# A helical minibinder against the S1 domain of ribonuclease R

The starting design was a 64-residue minibinder that set three helices against the S1 motif domain of ribonuclease R from Buchnera aphidicola subsp. Schizaphis graminum. All structures and binding outcomes here were predicted by computation, and none was measured in an assay.

Target sequence: GDVLTGVISNVTSFGFFVRLNQFFIDGLVHIATLIDDYYYFDSIGLKLIGKSSKNTYCLGDTLKVKVISVNLNERKIELSLY

Starting binder sequence: MTDEEILAAGEAYIDRMLPLLIELKNSGDGRAVIRRMRRQGRKQARTIYAPYEDVLRRRREAAQ

Here is the predicted structure of the unmutated complex.
């Protein structure tokens, strides 16, 4: 189907960007879509950390994502975790 | 190539890929769409996208 694999290429306080493998284009997974925990941004480690689960999303992590939306005018790609 | 030519190539690449991502999102079977994306994204992605990102980074730094 529509599941893509990518690598976290940047982490910010509002989410993280995933570079889609073999396509070399980035999309954003917004922090609001991470509903399994309360995530906070560690600016020193450049990662998002789940307060309860202690799950992390940091540079270099490989993960599967789905395309939520594409904005052609702004060249923005919104992703969610698969 | 000039910075302007590099930027234009990168934007054209993105413009070619975005409709395919829309097609993939809307498709029940994205196999054919993925094949087209792979063809477009192979060597071109590295030779186009990396210089594009580099120009954007340099211009951002110059504006500070």
């Amino acid at each position: 189907g529509d599941v893509l694999t990518g690598v976290i290429s940047n982490v910010t306080s509002f989410g993280f960007f995933v570079r889609l493998n073999q396509f070399f284009i980035d999309g954003l997974v917004h922090i609001a879509t991470l509903i399994d925990d309360y995530y906070y941004f560690d600016s020193i480690g450049l990662k998002l950390i789940g307060k309860s689960s202690k799950n992390t999303y940091c540079l270099g992590d490989t993960l599967k994502v789905k395309v939520i939306s594409v904005n052609l005018n702004e060249r923005k790609i919104e992703l969610s975790l698969y | 190539m000039t910075d302007e030519e590099i930027l234009a190539a990168g934007e054209a690449y993105i413009d070619r890929m975005l409709p395919l991502l829309i097609e993939l999102k809307n498709s029940g079977d994205g196999r054919a769409v993925i094949r087209r994306m792979r063809r477009q994204g192979r060597k071109q992605a590295r030779t186009i996208y990396a210089p594009y990102e580099d120009v954007l980074r340099r211009r951002r730094e110059a504006a500070q």

Helix 1 ran along the target's strands, laying Ile14, Leu18, Leu21 and Ile22 on a hydrophobic surface formed by target Ile25, Val70, Leu72 and Ile77. Its Asp15 made a salt bridge with target Arg75. Helices 2 and 3 met target Phe23 and Phe24, respectively, and the binder's Glu53 paired with target Arg19.

Target residues are labelled as such throughout, and all others belong to the binder. Each variant was made from the current lead, initially the starting design, and compared with it.

## 1. K25T and G30S

Lys25, in helix 1, lay across target Val67, Ile68 and Ser69, while the loop residue Gly30 had no steady partner. With these substitutions, the binder ranked alongside the current lead in predicted binding, and neither was kept. Thr25 touched only target Val67, but Ser30 hydrogen-bonded to target Asp2, so loss and gain may have cancelled.

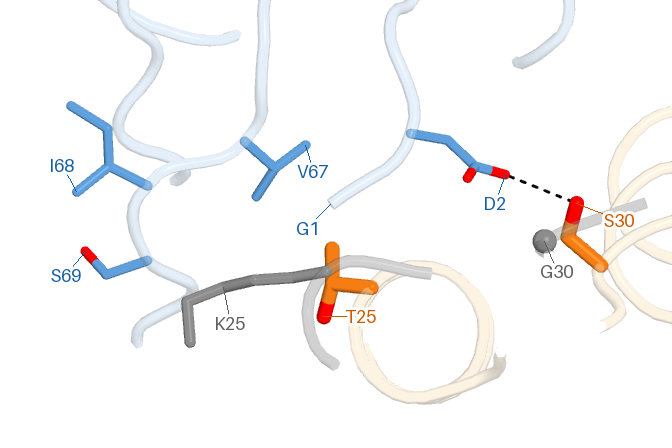
K25T and G30S near target Asp2, Val67, Ile68 and Ser69, with old side chains gray, new ones orange and target residues blue. Only one of the repeated predictions is pictured each time, with dashes for its possible hydrogen bonds; only those that persist from model to model count as bonds in the text.

## 2. M17W, L18S and R46L

In helix 1, Met17 touched target Phe23, and Leu18 sat among target Val70, Leu72, Arg75 and Ile77. Arg46, in helix 3, leaned on target Phe24. The binder was now predicted to bind less readily, and the variant was dropped. It could not be placed reliably, so no contacts explain the result. Serine may have removed hydrophobic packing, or tryptophan may have crowded the interface.

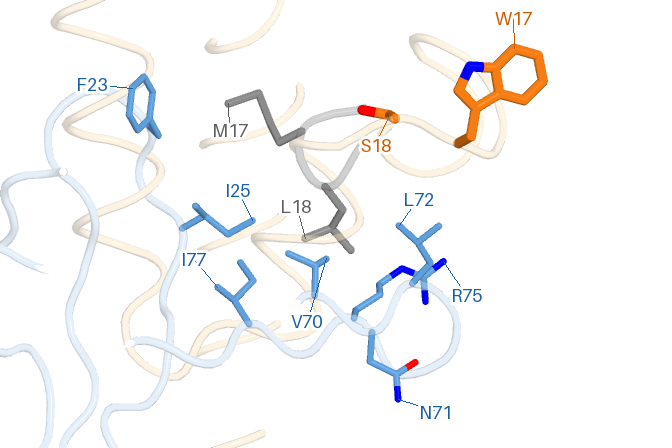
M17W and L18S laid onto the earlier design's pose, near target Phe23, Val70, Leu72 and Ile77.

## 3. I14V and L18P

Ile14 rested on target Ile25 and Arg75, one turn from Leu18 and its patch around target Val70 and Ile77. This variant was expected to bind less avidly than the current lead and was discarded. Its position on the target was uncertain. Proline lacks the backbone NH that helical hydrogen bonding needs, so it may have distorted helix 1, while valine offered less packing surface.

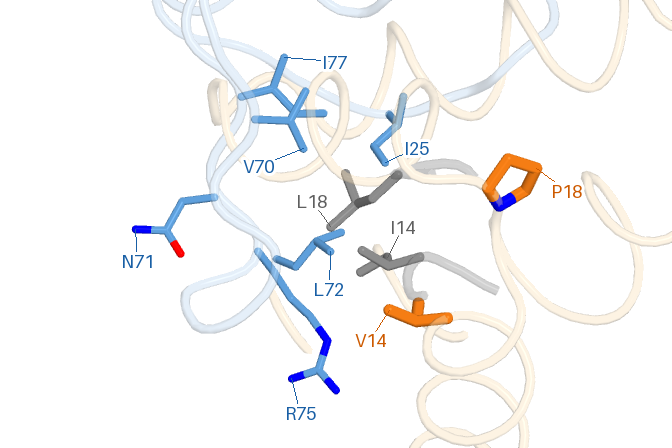
L18P and I14V superimposed on the earlier design's pose, beside target Ile25, Val70, Arg75 and Ile77.

## 4. E11D and Y49M

Glu11, in helix 1, lay against target Arg75, and Tyr49, in helix 3, covered target Phe24 and Ile25. Far tighter binding was computed for this pair, and the variant became the current lead. Asp11 added a salt bridge to target Arg75, while Met49 kept only target Phe24. The shorter acid probably placed its charge better, and flexible methionine may have fitted the ring more comfortably, but their contributions were not separated.

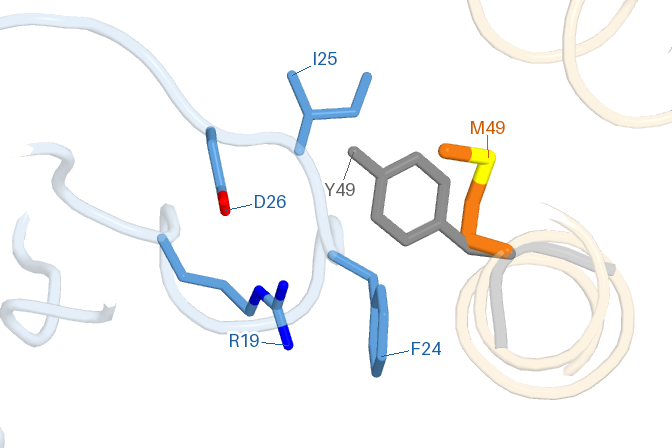
Y49M beside target Arg19, Phe24, Ile25 and Asp26.

## 5. R38E, G41A and D54E

In helix 2, Arg38 hydrogen-bonded to target Gln22 and touched target Phe23, while Gly41 grazed target Gln22. Asp54, in helix 3, made no steady contact. Predicted binding was enhanced, and all three substitutions were carried forward. Glu38 lost the hydrogen bond but stayed against target Phe23, where Ala41 joined it, and Glu54 remained unengaged. Alanine's methyl group and preference for helices offer one plausible explanation, though the charge reversal could also have contributed.

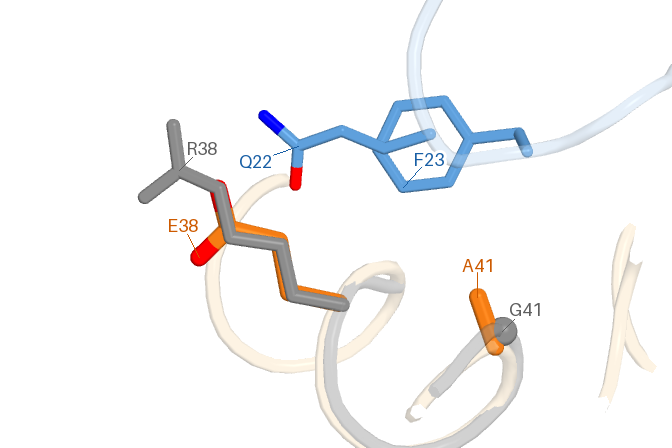
R38E and G41A next to target Gln22 and Phe23.

## 6. I14G and I34Y

Ile14 now touched target Arg75, and Ile34, in helix 2, met target Leu4. Under these substitutions, modelled affinity moved sharply downward, leaving the current lead in place. No dependable binding geometry emerged. Glycine may have both emptied a contact and loosened helix 1, and tyrosine may have been too bulky for its site.

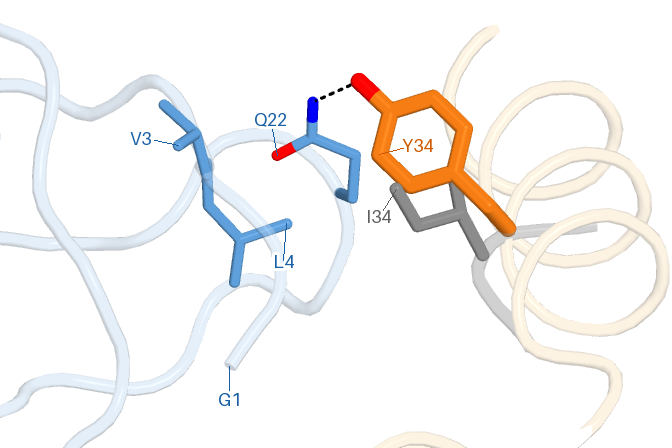
I34Y with target Gly1, Val3, Leu4 and Gln22.

## 7. A41G and A45T

Ala41 sat on target Phe23, while Ala45, in helix 3, only brushed target Gln22, Phe23 and Phe24. With both replaced, the binder ranked far below the current lead in predicted binding and was set aside. Thr45 touched both rings and hydrogen-bonded to the backbone of target Gln22, a residue that Glu38 also engaged. However, Gly41 made no steady contact, and Arg46 left target Phe24. The added hydrogen bonds apparently could not replace the fit or helical stability of two alanines.

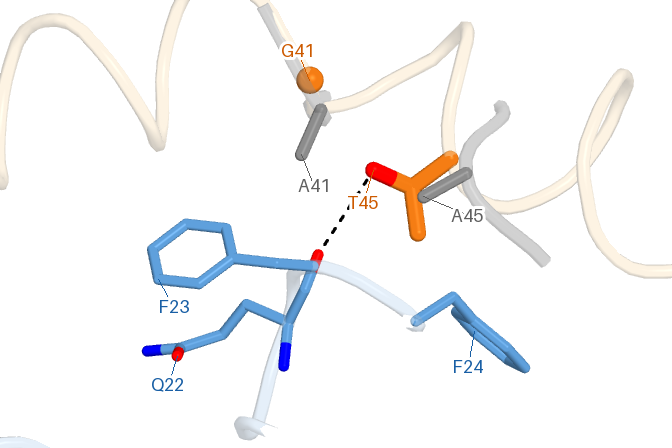
A45T and A41G alongside target Gln22, Phe23 and Phe24.

## 8. K25N, E38S and A50G

Lys25 spanned target Val67 to Ser69, Glu38 touched target Phe23, and Ala50, in helix 3, skimmed target Phe24. The binder was now expected to bind far less readily, so nothing was kept. Asn25 hydrogen-bonded to the backbone of target Ile68, and Ser38 to target Gln22. Yet position 38 lost target Phe23, and Glu53 lost its packing against target Phe24. All three new residues also favor helices less, which may have added to the cost.

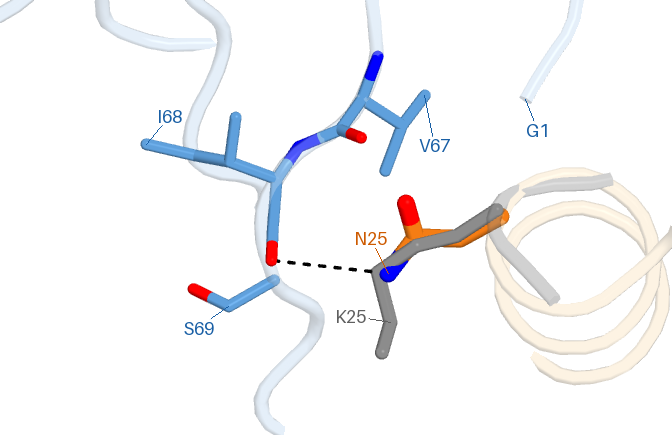
K25N near target Val67, Ile68 and Ser69.

## 9. I22L and K25A

Ile22 contacted target Val70 and Leu72, and Lys25 still stretched over target Val67 to Ser69. This variant was predicted to bind more avidly than the current lead and replaced it. Leu22 kept both partners, and Ala25 retained target Val67 and Ile68. Pro19 took over target Leu72 from Leu18, while Leu21 gained target Ile25. These shifts suggest that helix 1 settled into a better fit, though either substitution could have been responsible.

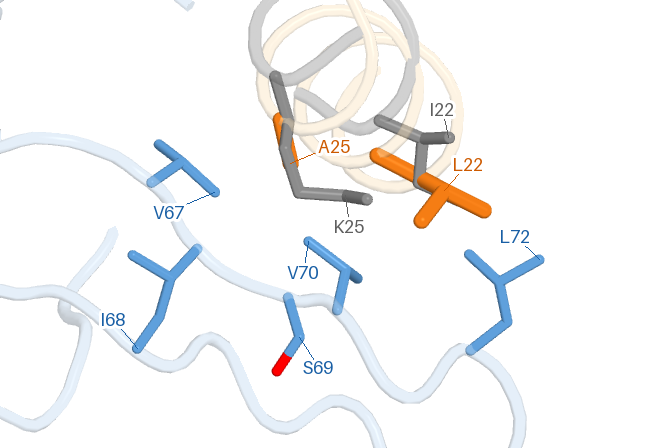
K25A and I22L against target Val67, Ile68, Val70 and Leu72.

## 10. L18Y and A45M

Leu18 nestled among target Val70, Arg75 and Ile77, and Ala45 by now rested on target Phe23. Weaker binding was computed, and the current lead stood. Tyr18 lost target Val70, and Met45 merely grazed target Phe24. Tyr13 and Met17 both came off target Ile25, with Met17 also losing target Phe23. The larger side chains may have pushed their neighbors away from the surface.

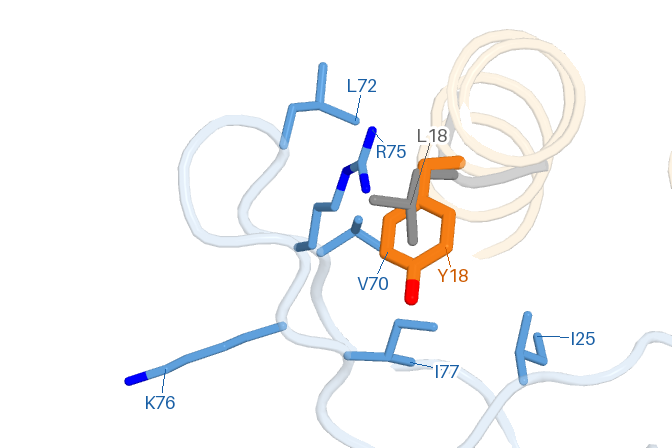
L18Y among target Val70, Leu72, Arg75 and Ile77.

## 11. I14Q, D29N and M49Q

Ile14 touched target Arg75, the loop residue Asp29 lay near the like-charged target Asp2, and Met49 rested on target Phe24. Predicted binding was greatly diminished, and the variant was dropped. Gln14 hydrogen-bonded to the backbone of target Phe24, which Gln49 still touched, and Asn29 had no steady partner. Among other losses, Asp11's salt bridge to target Arg75 disappeared. Making two hydrophobic positions polar probably outweighed any relief of charge repulsion.

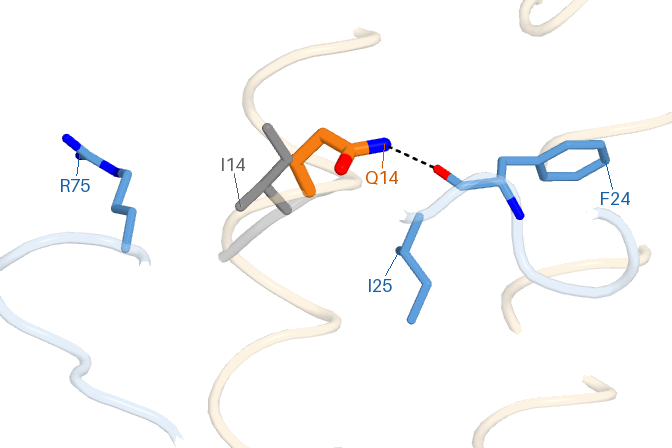
I14Q with target Phe24, Ile25 and Arg75.

## 12. L21F and A45D

Leu21 lay on target Ile25 and Ile77, and Ala45 on target Phe23. Under this pair, computed affinity fell steeply, and neither substitution was retained. Phe21 reached target Leu20, Phe23, Val67 and Ile77, but Asp45 had no stable contact, and Glu53 slipped off target Phe24. A carboxylate beside aromatic rings is costly to strip of water, which may explain the loss, although the bulkier Phe21 could also have strained the fit.

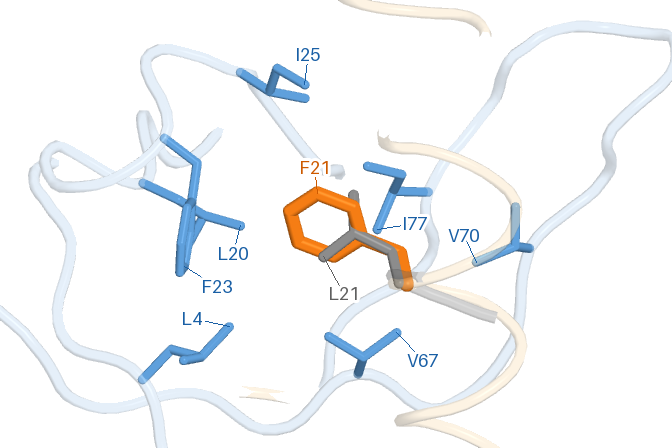
L21F amid target Leu20, Phe23, Ile25, Val67 and Ile77.

## 13. E38R and A45D

Glu38 and Ala45 both bordered target Phe23. With these substitutions, the binder ranked far below the current lead in modelled binding and was discarded. Arg38 kept that contact, whereas Asp45 again found no partner and Glu53 again lost target Phe24. Tyr13 shifted from target Ile25 to the two target phenylalanines. The repeated pattern pointed toward aspartate at 45, though it was never tested alone.

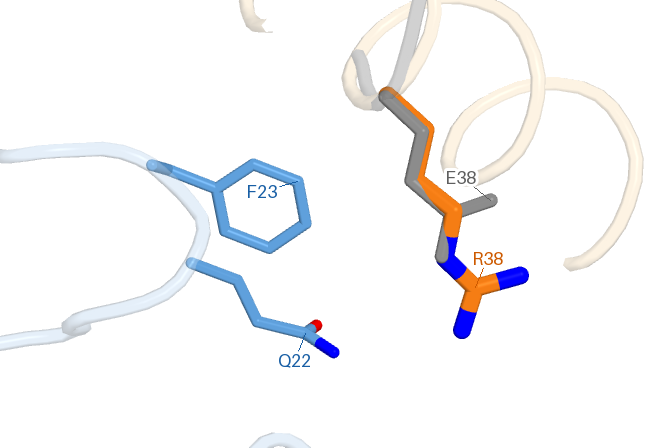
E38R beside target Gln22 and Phe23.

## 14. A25I and M49L

Ala25 fitted against target Val67 and Ile68, and Met49 against target Phe24. The binder was now predicted to bind much less readily, so the current lead remained. Ile25 touched target Val67 and Ser69, and Leu49 stayed on target Phe24. Despite some gains elsewhere, Tyr13, Ala45 and Arg46 lost their packing against target Ile25, Phe23 and Phe24, respectively. Both substitutions preserved hydrophobicity, so their branched shapes may have been the difficulty.

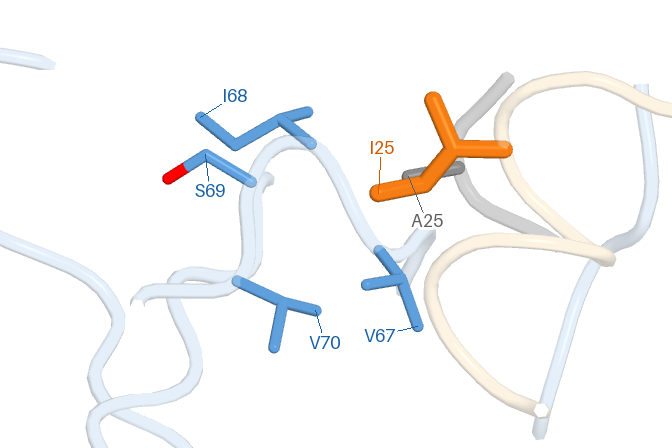
A25I along target Val67, Ile68, Ser69 and Val70.

## 15. R46V and E53W

Arg46 and Glu53 both touched target Phe24, and Glu53 also formed a salt bridge with target Arg19 close to the acidic target Asp26. This variant was expected to bind about as well as the current lead and was not adopted. Val46 kept its contact, while Trp53 spread over target Arg19, Phe24, Ile25 and Asp26 and hydrogen-bonded to that phenylalanine's backbone. Broader packing and reduced repulsion may have balanced the lost salt bridge.

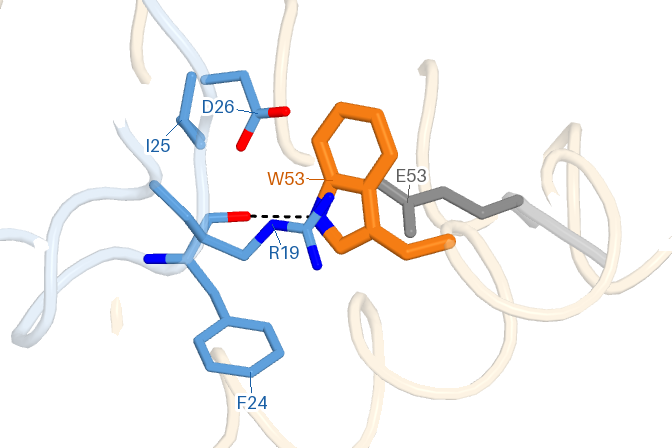
E53W next to target Arg19, Phe24, Ile25 and Asp26.

## 16. L22A, A45N and M49R

Leu22 covered target Val70 and Leu72, while Ala45 and Met49 met target Phe23 and Phe24, respectively. Far weaker binding was computed, and the variant was rejected. Its placement was too uncertain to read contacts from. Trimming a leucine while bringing polar and charged groups to the aromatic pair plausibly weakened both hydrophobic regions.

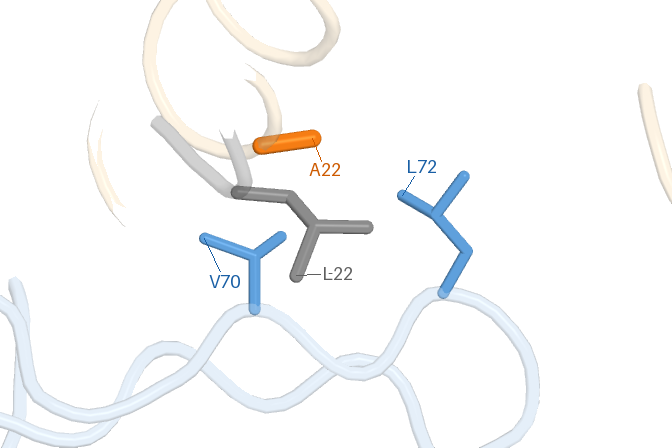
L22A near target Val70 and Leu72.

## 17. D15Q, S27H and A50F

Asp15 paired with target Arg75, the loop residue Ser27 shared a backbone hydrogen bond with target Gly1, and Ala50 lightly brushed target Phe24. Modelled binding was diminished, and the current lead was retained. Gln15 and His27 scarcely reached those partners, and Phe50 engaged the ring no more than alanine had. Losing a salt bridge and a hydrogen bond without compensation was the likely cause.

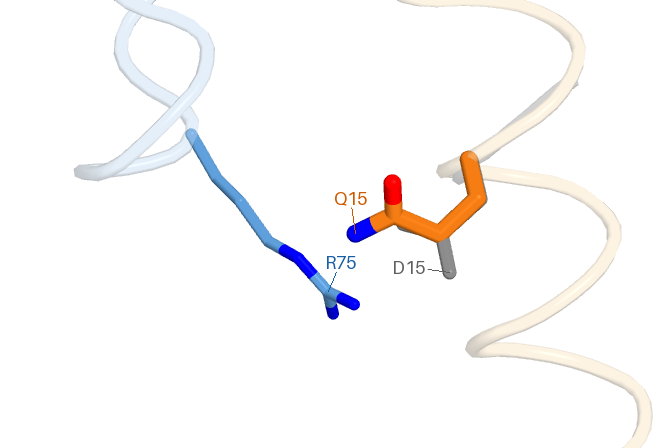
D15Q beside target Arg75.

## 18. D11S, I14S and L21Y

Asp11 and Ile14 both engaged target Arg75, the former through a salt bridge, and Leu21 sat on target Ile25 and Ile77. Under these substitutions, predicted affinity dropped sharply, and none was kept. The binder had no trustworthy placement, leaving only chemical inference: the serines removed charge and packing surface, while tyrosine brought bulk and a hydroxyl to a nonpolar site.

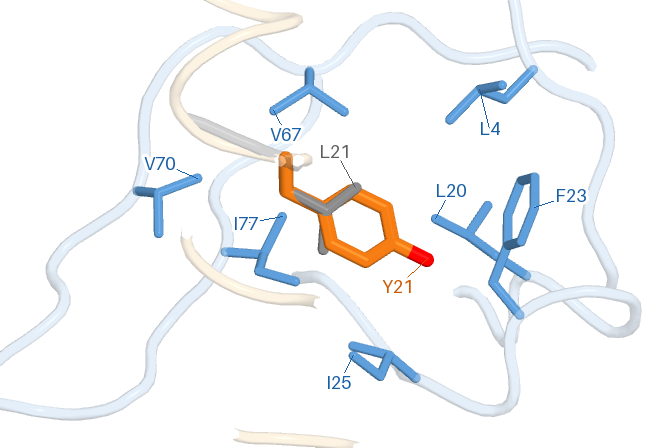
L21Y among target Leu20, Phe23, Ile25, Val67 and Ile77.

## The final design and what the target wants

Variant 9 was the best overall, with far better predicted binding than the start and a confidently modelled interface. It carried E11D, I22L, K25A, R38E, G41A, Y49M and D54E.

Final binder sequence: MTDEEILAAGDAYIDRMLPLLLELANSGDGRAVIRRMERQARKQARTIMAPYEEVLRRRREAAQ

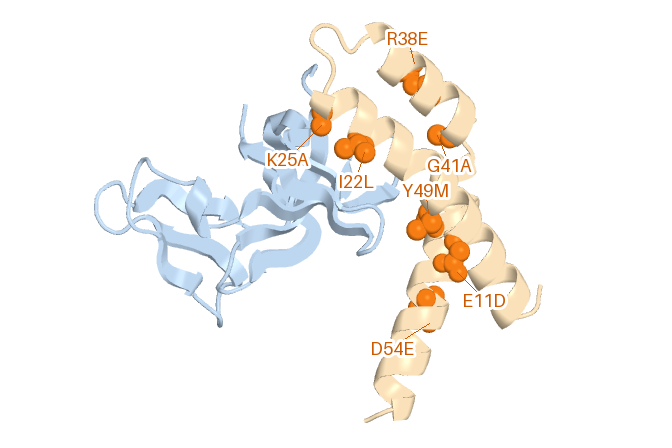
The whole final complex, with the target pale blue, the binder pale orange and side chains that differ from the start as orange spheres.

Because substitutions always came in groups, preferences at single positions remain inferences. Along helix 1, the predictions favored aspartates at 11 and 15 to pair with target Arg75, supported by isoleucine at 14. They favored leucines at 18, 21 and 22 over target Ile25, Val70, Leu72 and Ile77, and a small alanine at 25 against target Val67 and Ile68.

Around target Phe23, the favored arrangement combined a backbone hydrogen bond from Tyr13 with packing by Met17, Met37, Glu38 and alanines at 41 and 45. Against target Phe24, methionine fared best at 49, whereas positions 46 and 53 tolerated a joint change to valine and tryptophan.

The predictions argued against shrinking Ile14 or making it polar, placing aromatic rings at 18 or 21, replacing Ala45 with anything larger, and introducing glycine or proline into the helices. Extra hydrogen bonds did not reliably help, and the favored designs kept close hydrophobic packing and both salt bridges to target Arg75.